# Mutating an antibody Fv against biotin carboxyl carrier protein

The target was the biotin carboxyl carrier protein of acetyl-CoA carboxylase, from Actinomycetes: MATHEISTPLPGIFYRSPGPGKPPYVSEGDHVDAGQAIGLVEIMKQFSEVKSDVAGVIDEFVVDDLGEVDPGTVIAILTEDQ

The starting Fv, with each chain numbered sequentially: VH: QVQLQESGPGLVKPSETLSLTCTVSGFSVSDHNLHWVRQAPGKGLEWLGVIYPNGNTNYNTPFTSRLTISVDTSKNQFSLKLSSVTAADTAVYYCARSKEGGMDHWGQGTLVTVSS VL: EIVLTQSPDFQSVTPKEKVTITCRASQSVSLRLHWYQQKPDQSPKLLIKHISTLISGIPSRFSGSGSGTDFTLTINSLEAEDAATYYCQQGSNGLYTFGQGTKLEIK

Predicted complex (target, then binder):
Amino acid sequence: MATHEISTPLPGIFYRSPGPGKPPYVSEGDHVDAGQAIGLVEIMKQFSEVKSDVAGVIDEFVVDDLGEVDPGTVIAILTEDQ
Amino acid sequence: QVQLQESGPGLVKPSETLSLTCTVSGFSVSDHNLHWVRQAPGKGLEWLGVIYPNGNTNYNTPFTSRLTISVDTSKNQFSLKLSSVTAADTAVYYCARSKEGGMDHWGQGTLVTVSS
Amino acid sequence: EIVLTQSPDFQSVTPKEKVTITCRASQSVSLRLHWYQQKPDQSPKLLIKHISTLISGIPSRFSGSGSGTDFTLTINSLEAEDAATYYCQQGSNGLYTFGQGTKLEIK
């Protein structure tokens, strides 16, 4: 098992949910698949999904809902499947 | 204000189960990763395990067969059970929470002595 | 298991001096490297999260640095209230370990 960081290449505002009042994409402790969306980054009213590039378990979101991010900001930390 | 407080018996007999409860206020047990950490007298900190908001757990390897961490959302509490204790389990036991990093709030700790 | 080895185990220091405590991991660790201060008969207190992010309310004389396997806690201009035991901690693979601790005493 290996620790994996998911980062954003884009600046903006990070969202845990696909829309207001909707449940989060995932939470700490959840398993995710490679390619699975874990949040959104908004820049200038355009939205890009943040996806996991590996399968694993979410250990921690480093940035929470409505958090500001810059390019290269670590969004989440996972334990990668083996 | 965020507070965590451990409670439970201070004396446990060998071979019995150590049972502790952490009562929290200022946050929900459903919103944070929740940890148990212990410290034997005069020794360093030893992490025991974590429970995530979804109820999944990770336990430190030596404790996987003896340790259970669980949550009671209705009472805003989480708990520790450590079975088959010996004198080596004598320690101060802390509960703690983490979100977006390290363990940012800790209980005051409670000494549990394992003795006949 | 990832083992964290701190150096030194113990140091007697004079106020106003710079103190450096190192933490070496047996394997490369991620951003999940944190530093704690523990005074006698007290709970640990988080000082620095994610290698170098100072926790709100912690004096700016504390700083953290490092990457991979080598990490450092620095106290610039030590104060008497900084006498304590310091622990590094990592959480890679969702399993946490602490270093053995570094005790600082005021000379």

Every structure and binding outcome below came from computation, and none was measured in an experiment.

## 1. Heavy-chain K99P

The K99P mutant was predicted to bind far less tightly than the starting design, which remained the baseline. Heavy-chain Lys99, in CDR-H3, had formed a salt bridge with target Asp64, and with proline the complex could not be modelled reliably. Proline removes the charge and also restricts the backbone, so it may have distorted the loop.

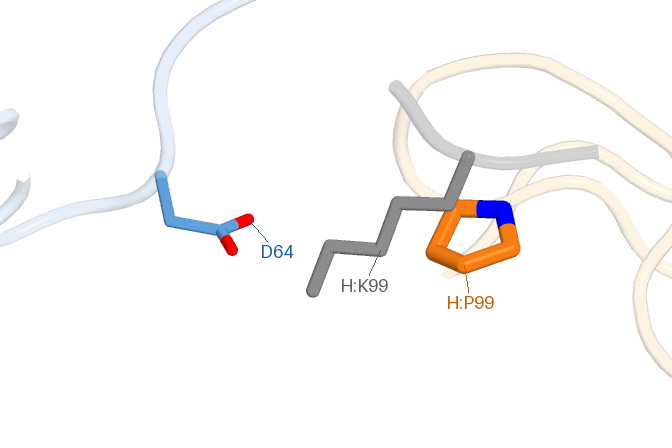
Heavy-chain K99P beside target Asp64, with the old side chain in gray, the new one in orange and the target's residues in blue. The close-ups each come from a single predicted structure, whose polar contacts are dashed; the description keeps to bonds found in a majority of the models.

## 2. Light-chain N93V

Against the target, N93V made for a better predicted binder and became the baseline. Light-chain Asn93, in CDR-L3, had rested against target Ala2 and hydrogen-bonded to Thr3 and Thr79. Valine gave up those bonds and simply leaned on target Thr79. Exposed hydrogen bonds compete with water, so a compact nonpolar contact was perhaps worth more here.

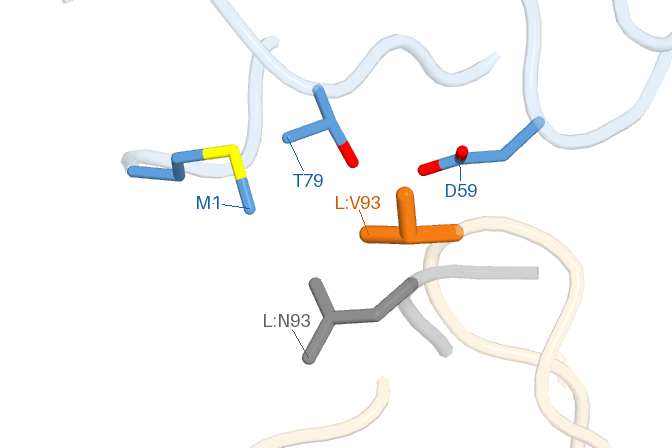
Light-chain N93V with target Met1, Asp59 and Thr79, the old binder superimposed on the new pose.

## 3. Light-chain S30Y

Once S30Y was introduced, the Fv became a far weaker binder in the prediction, and the mutation was dropped. Light-chain Ser30, in CDR-L1, had only grazed target Thr3, Glu5 and Ile77. The mutant gave no trustworthy binding geometry, so it is only an inference that the ring was too large for that space.

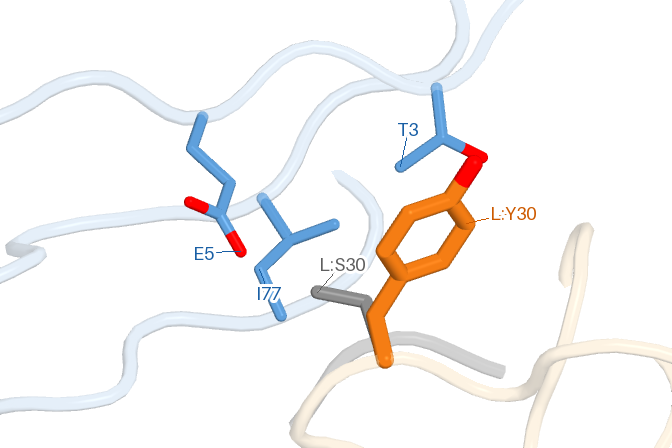
Light-chain S30Y near target Thr3, Glu5 and Ile77.

## 4. Light-chain H50L

In the H50L mutant, computed binding was far weaker than in the baseline, so histidine stayed. Light-chain His50, in CDR-L2, had hydrogen-bonded to target Glu60 while lying against Val62. The mutant could not be placed with confidence. Leucine offers nonpolar surface but nothing for a carboxylate, and leaving target Glu60 without this partner was a plausible cause.

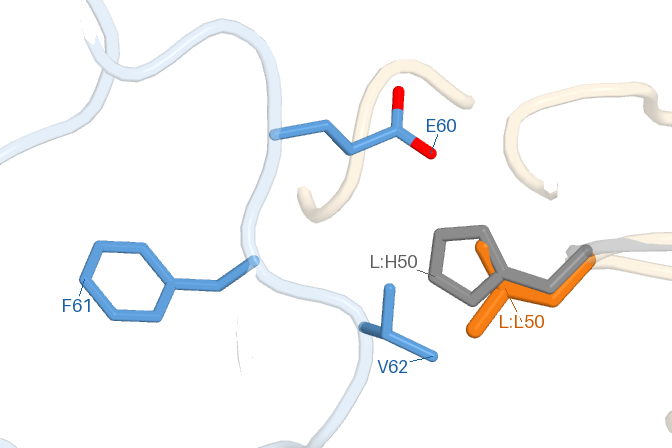
Light-chain H50L overlaid on the earlier design's pose, with target Glu60, Phe61 and Val62.

## 5. Heavy-chain E100Y

Given E100Y, predicted binding rose sharply, and this mutant became the baseline. Heavy-chain Glu100, in CDR-H3, had sat against target Asp64, putting like charges together. Tyrosine hydrogen-bonded to that aspartate and spread across target Phe61, Val63 and Asp64. Relief of the repulsion and broader packing probably both helped, even though heavy-chain Lys99 now lay near the similarly charged target Arg16.

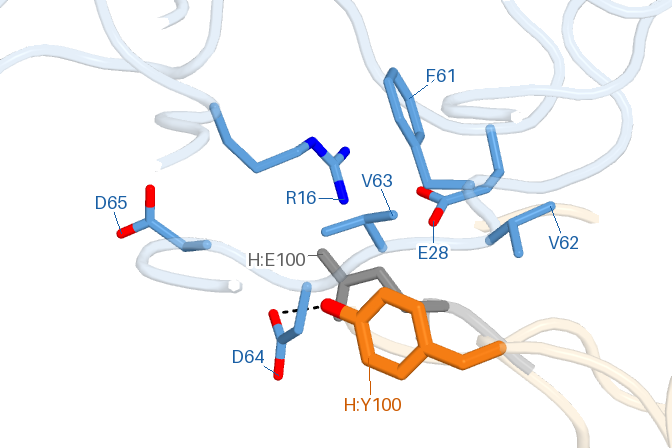
Heavy-chain E100Y among target Arg16, Phe61, Val63 and Asp64.

## 6. Light-chain L31I

Honestly, the L31I mutant looked like a wash in the prediction, and leucine was retained. Light-chain Leu31, in CDR-L1, had touched target Val62 and Val74 and made a backbone hydrogen bond to Glu5. Isoleucine preserved all that and also reached target Ile77. This hydrophobic patch seemed to accept either isomer.

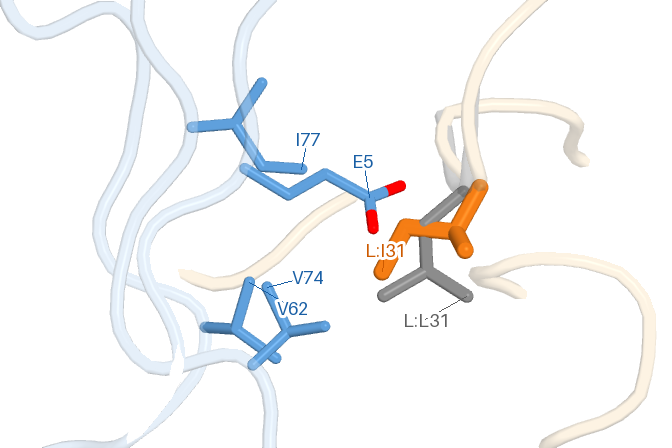
Light-chain L31I with target Glu5, Val62, Val74 and Ile77.

## 7. Light-chain V93Y

The V93Y mutant was predicted to bind far less tightly than the baseline and was discarded. By now, light-chain Val93 lay against target Met1, Ala2, Thr3 and Thr79, with backbone hydrogen bonds to both threonines. Tyrosine still touched all but Thr3, yet lost those bonds.

Elsewhere, heavy-chain Asn33 and Tyr52 let go of target Asp59, while heavy-chain Gly101 gained a backbone hydrogen bond to target Glu60. Accommodating the phenol may have shifted the whole Fv.

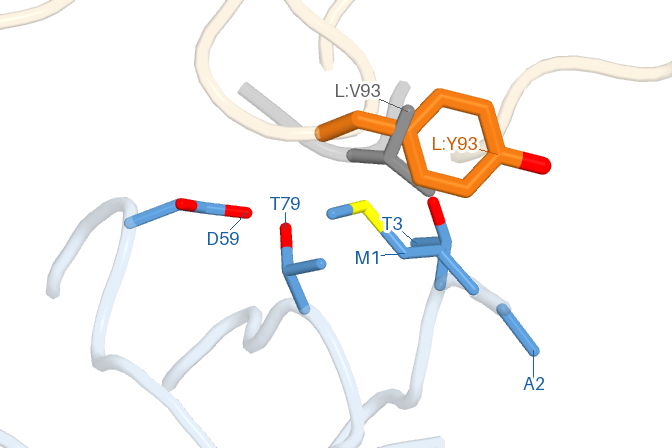
Light-chain V93Y with target Met1, Ala2, Thr3, Asp59 and Thr79.

## 8. Light-chain R32I

R32I made for a better modelled binder and was carried forward. Light-chain Arg32, in CDR-L1, had formed salt bridges with target Asp59 and Glu60 and pressed against Glu60 and Ile77. Isoleucine kept the packing without the bridges, and light-chain Gly94 gained a backbone hydrogen bond to target Thr79. The bridges may not have repaid the cost of desolvating and immobilizing an arginine.

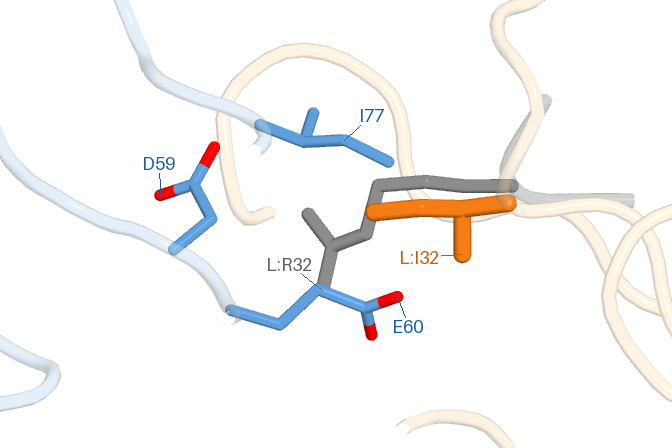
Light-chain R32I beside target Asp59, Glu60 and Ile77.

## 9. Heavy-chain V29I

With V29I introduced, the Fv was predicted to be neither tighter nor weaker, so the baseline stood. Neither valine nor isoleucine at this heavy-chain CDR-H1 position made lasting contact with the target, which fitted a conservative swap having little effect.

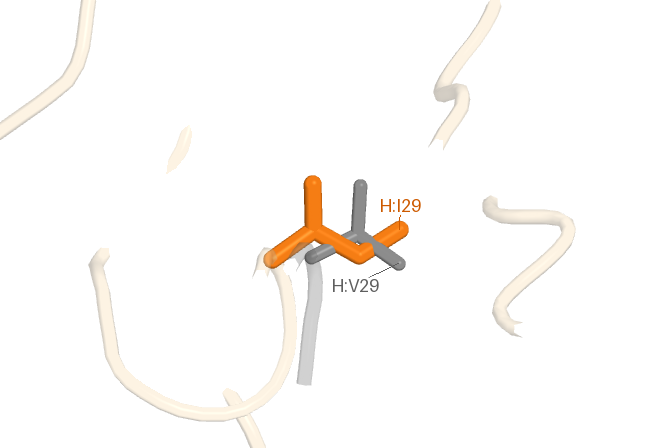
Heavy-chain V29I, with no target residue near enough to be drawn.

## 10. Heavy-chain H32Y and K99L, light-chain V93F

In the mutant combining heavy-chain H32Y and K99L with light-chain V93F, predicted binding was stronger than in the baseline, and all three were kept. Heavy-chain position 32, in CDR-H1, had no persistent target contact before or after. Heavy-chain Lys99 had by now been only brushing target Glu28, Glu60 and Phe61, whereas leucine settled against Glu28. Light-chain Phe93 retained valine's contacts with target Met1, Ala2 and Thr79 but lost the backbone hydrogen bond to Thr3.

Heavy-chain Asn33 switched its hydrogen bond from target Asp59 to Glu28, and heavy-chain Tyr100 gained contact with target Arg16 and a backbone hydrogen bond to Glu28. Heavy-chain Tyr52 and Pro53 came away from target Asp59 and Glu28, respectively. No single mutation could be credited, but carrying phenylalanine suggested that ring size alone had not explained the V93Y result.

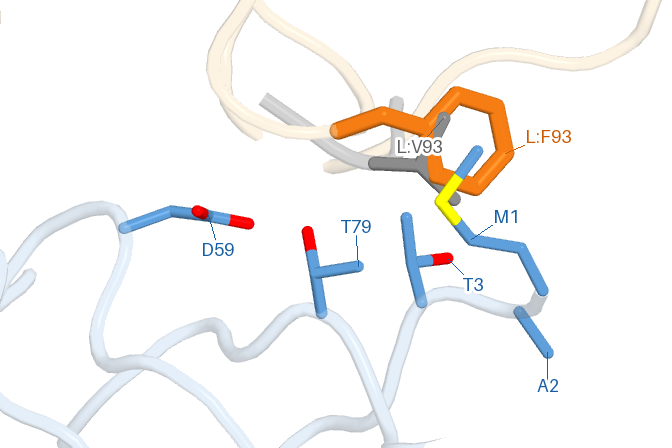
Light-chain V93F with target Met1, Ala2, Thr3, Asp59 and Thr79.

## 11. Light-chain G94K

Given G94K, computed binding dropped, and glycine stayed. Light-chain Gly94, in CDR-L3, had skimmed target Asp59 and Thr79. Lysine lay along target Val57 and Thr79 and made a backbone hydrogen bond to Asp59, and other Fv residues picked up contacts too. However, light-chain Lys49 lost its salt bridge to target Asp64, and light-chain Tyr96 lost its hydrogen bond to target Glu60. Those losses may have outweighed the gains.

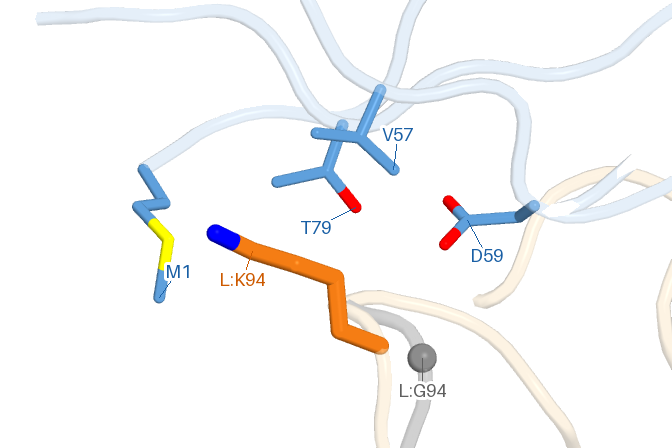
Light-chain G94K near target Met1, Val57, Asp59 and Thr79.

## 12. Heavy-chain G101L

Frankly, the G101L mutant looked like a big step backward in the prediction, and it was set aside. Heavy-chain Gly101, in CDR-H3, had made only glancing contact with target Glu28, Glu60 and Phe61. No dependable complex emerged with leucine. There may have been no room for a side chain, or the loop may have needed glycine's backbone freedom.

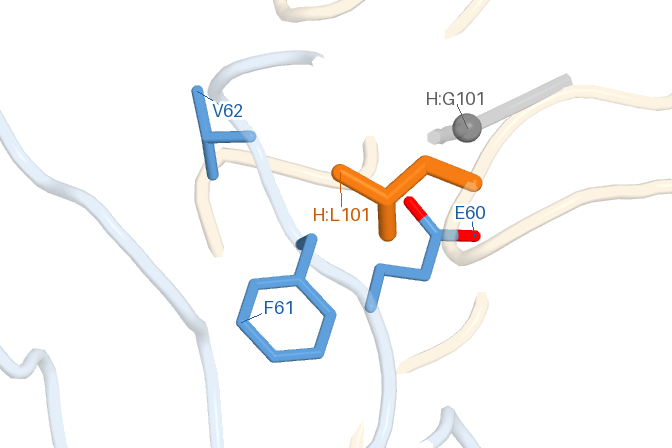
Heavy-chain G101L overlaid on the earlier design's pose, with target Glu60, Phe61 and Val62.

## 13. Heavy-chain G101N

The G101N mutant was predicted to bind less tightly than the baseline, so glycine stayed again. Heavy-chain Asn101 made no stable target contact in place of glycine's faint ones, although light-chain Ile32 gained contact with target Asp59. The contacts explained little, but setbacks with both polar and nonpolar residues pointed toward space or loop shape.

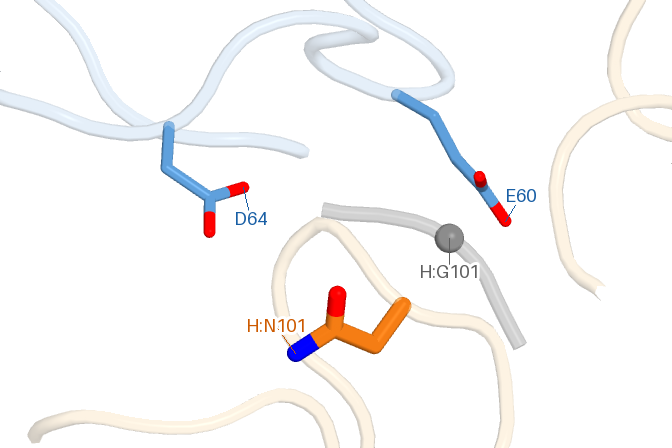
Heavy-chain G101N with target Glu60 and Asp64.

## 14. Heavy-chain Y52M and Y100R, light-chain Y96W

Together, heavy-chain Y52M and Y100R and light-chain Y96W made for a far worse predicted binder, and none was kept. Heavy-chain Tyr52, in CDR-H2, had covered target Glu28 and Gly29, while methionine scarcely reached Gly29. Light-chain Trp96, in CDR-L3, lost tyrosine's hydrogen bond to target Glu60.

Heavy-chain Arg100 gained a salt bridge to target Asp64, but light-chain Lys49 lost its own. The arginine also gave up tyrosine's contact with target Val63 and its hydrogen bonds to Arg16 and the Asp65 backbone, and it put positive charge beside Arg16. Any of the three mutations could have contributed.

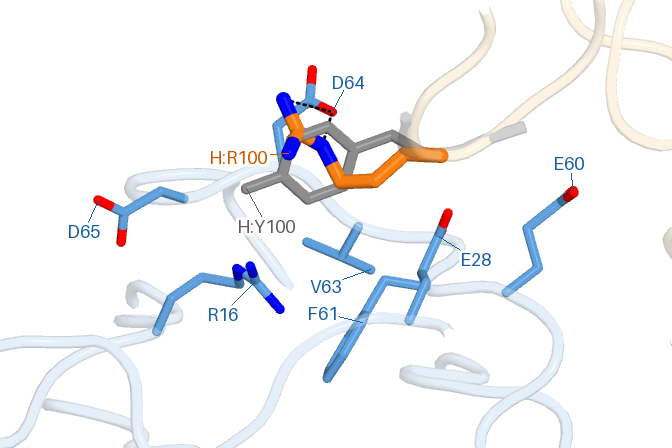
Heavy-chain Y100R among target Arg16, Glu28, Phe61, Val63, Asp64 and Asp65.

## 15. Heavy-chain Y100F, light-chain S30D and Y96F

Once heavy-chain Y100F and light-chain S30D and Y96F went in, the Fv became a far weaker predicted binder, and the baseline held. No credible bound arrangement was found. The phenylalanines lacked the hydroxyls that had presumably linked heavy-chain Tyr100 to target Arg16 and Asp65, and light-chain Tyr96 to target Glu60. Light-chain Ser30 had touched target Ile77, so aspartate would have put charge beside a nonpolar residue. These possible costs could not be separated.

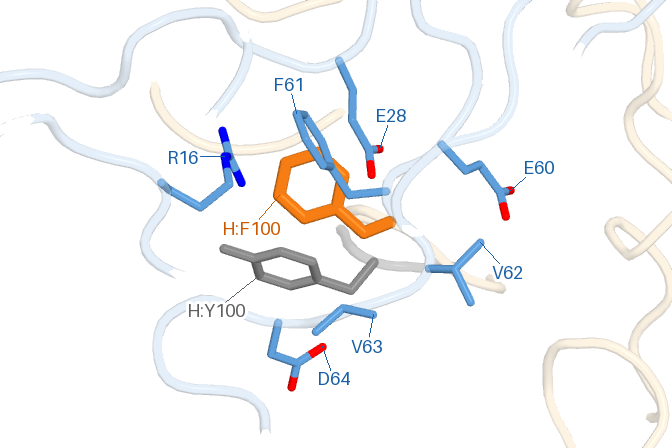
Heavy-chain Y100F overlaid on the earlier design's pose, with target Arg16, Glu28, Phe61, Val63 and Asp64.

## The final design and what the target wanted

The best design was mutant 10, predicted to bind far better than the start. It carried heavy-chain H32Y, K99L and E100Y, plus light-chain R32I and N93F, the last reached by way of valine.

Its sequence: VH: QVQLQESGPGLVKPSETLSLTCTVSGFSVSDYNLHWVRQAPGKGLEWLGVIYPNGNTNYNTPFTSRLTISVDTSKNQFSLKLSSVTAADTAVYYCARSLYGGMDHWGQGTLVTVSS VL: EIVLTQSPDFQSVTPKEKVTITCRASQSVSLILHWYQQKPDQSPKLLIKHISTLISGIPSRFSGSGSGTDFTLTINSLEAEDAATYYCQQGSFGLYTFGQGTKLEIK

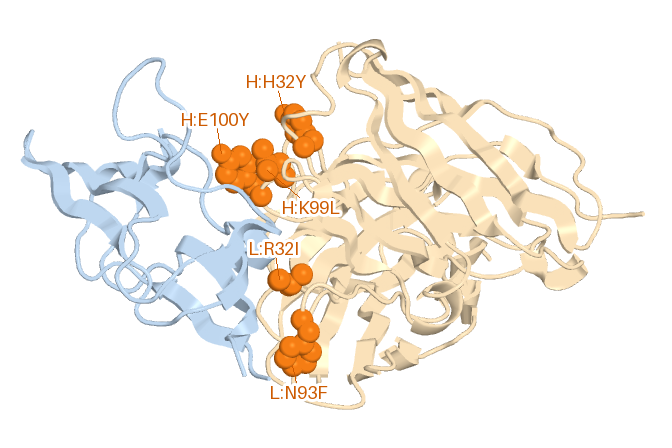
The whole final complex, with the target in pale blue, the binder in pale orange and side chains that differ from the start as orange spheres.

The predictions most clearly favored tyrosine at heavy-chain position 100, where a neutral, hydrogen-bonding ring covered target Phe61 and Val63 between the opposite charges of Arg16 and Asp64. They also favored nonpolar light-chain residues: leucine or isoleucine at 31 against target Val62 and Val74, isoleucine at 32 against target Ile77, and valine at 93 near target Thr79. Phenylalanine at 93 was supported only in combination.

Polar partners still appeared to matter. In the final model, light-chain His34, His50 and Tyr96 hydrogen-bonded to target Glu60, and light-chain Lys49 paired with target Asp64. Heavy-chain Asn33, Tyr52, Asn54 and Leu99 held the target's Glu28 to Asp30 stretch.

The predictions favored keeping glycine at heavy-chain 101 and light-chain 94, and serine at light-chain 30. They argued against proline at heavy-chain 99, glutamate at heavy-chain 100, leucine at light-chain 50 and tyrosine at light-chain 30 or 93. Acidic as this site was, no mutant that introduced lysine or arginine improved predicted binding, and the models leaned toward snug packing with neutral hydrogen-bond donors.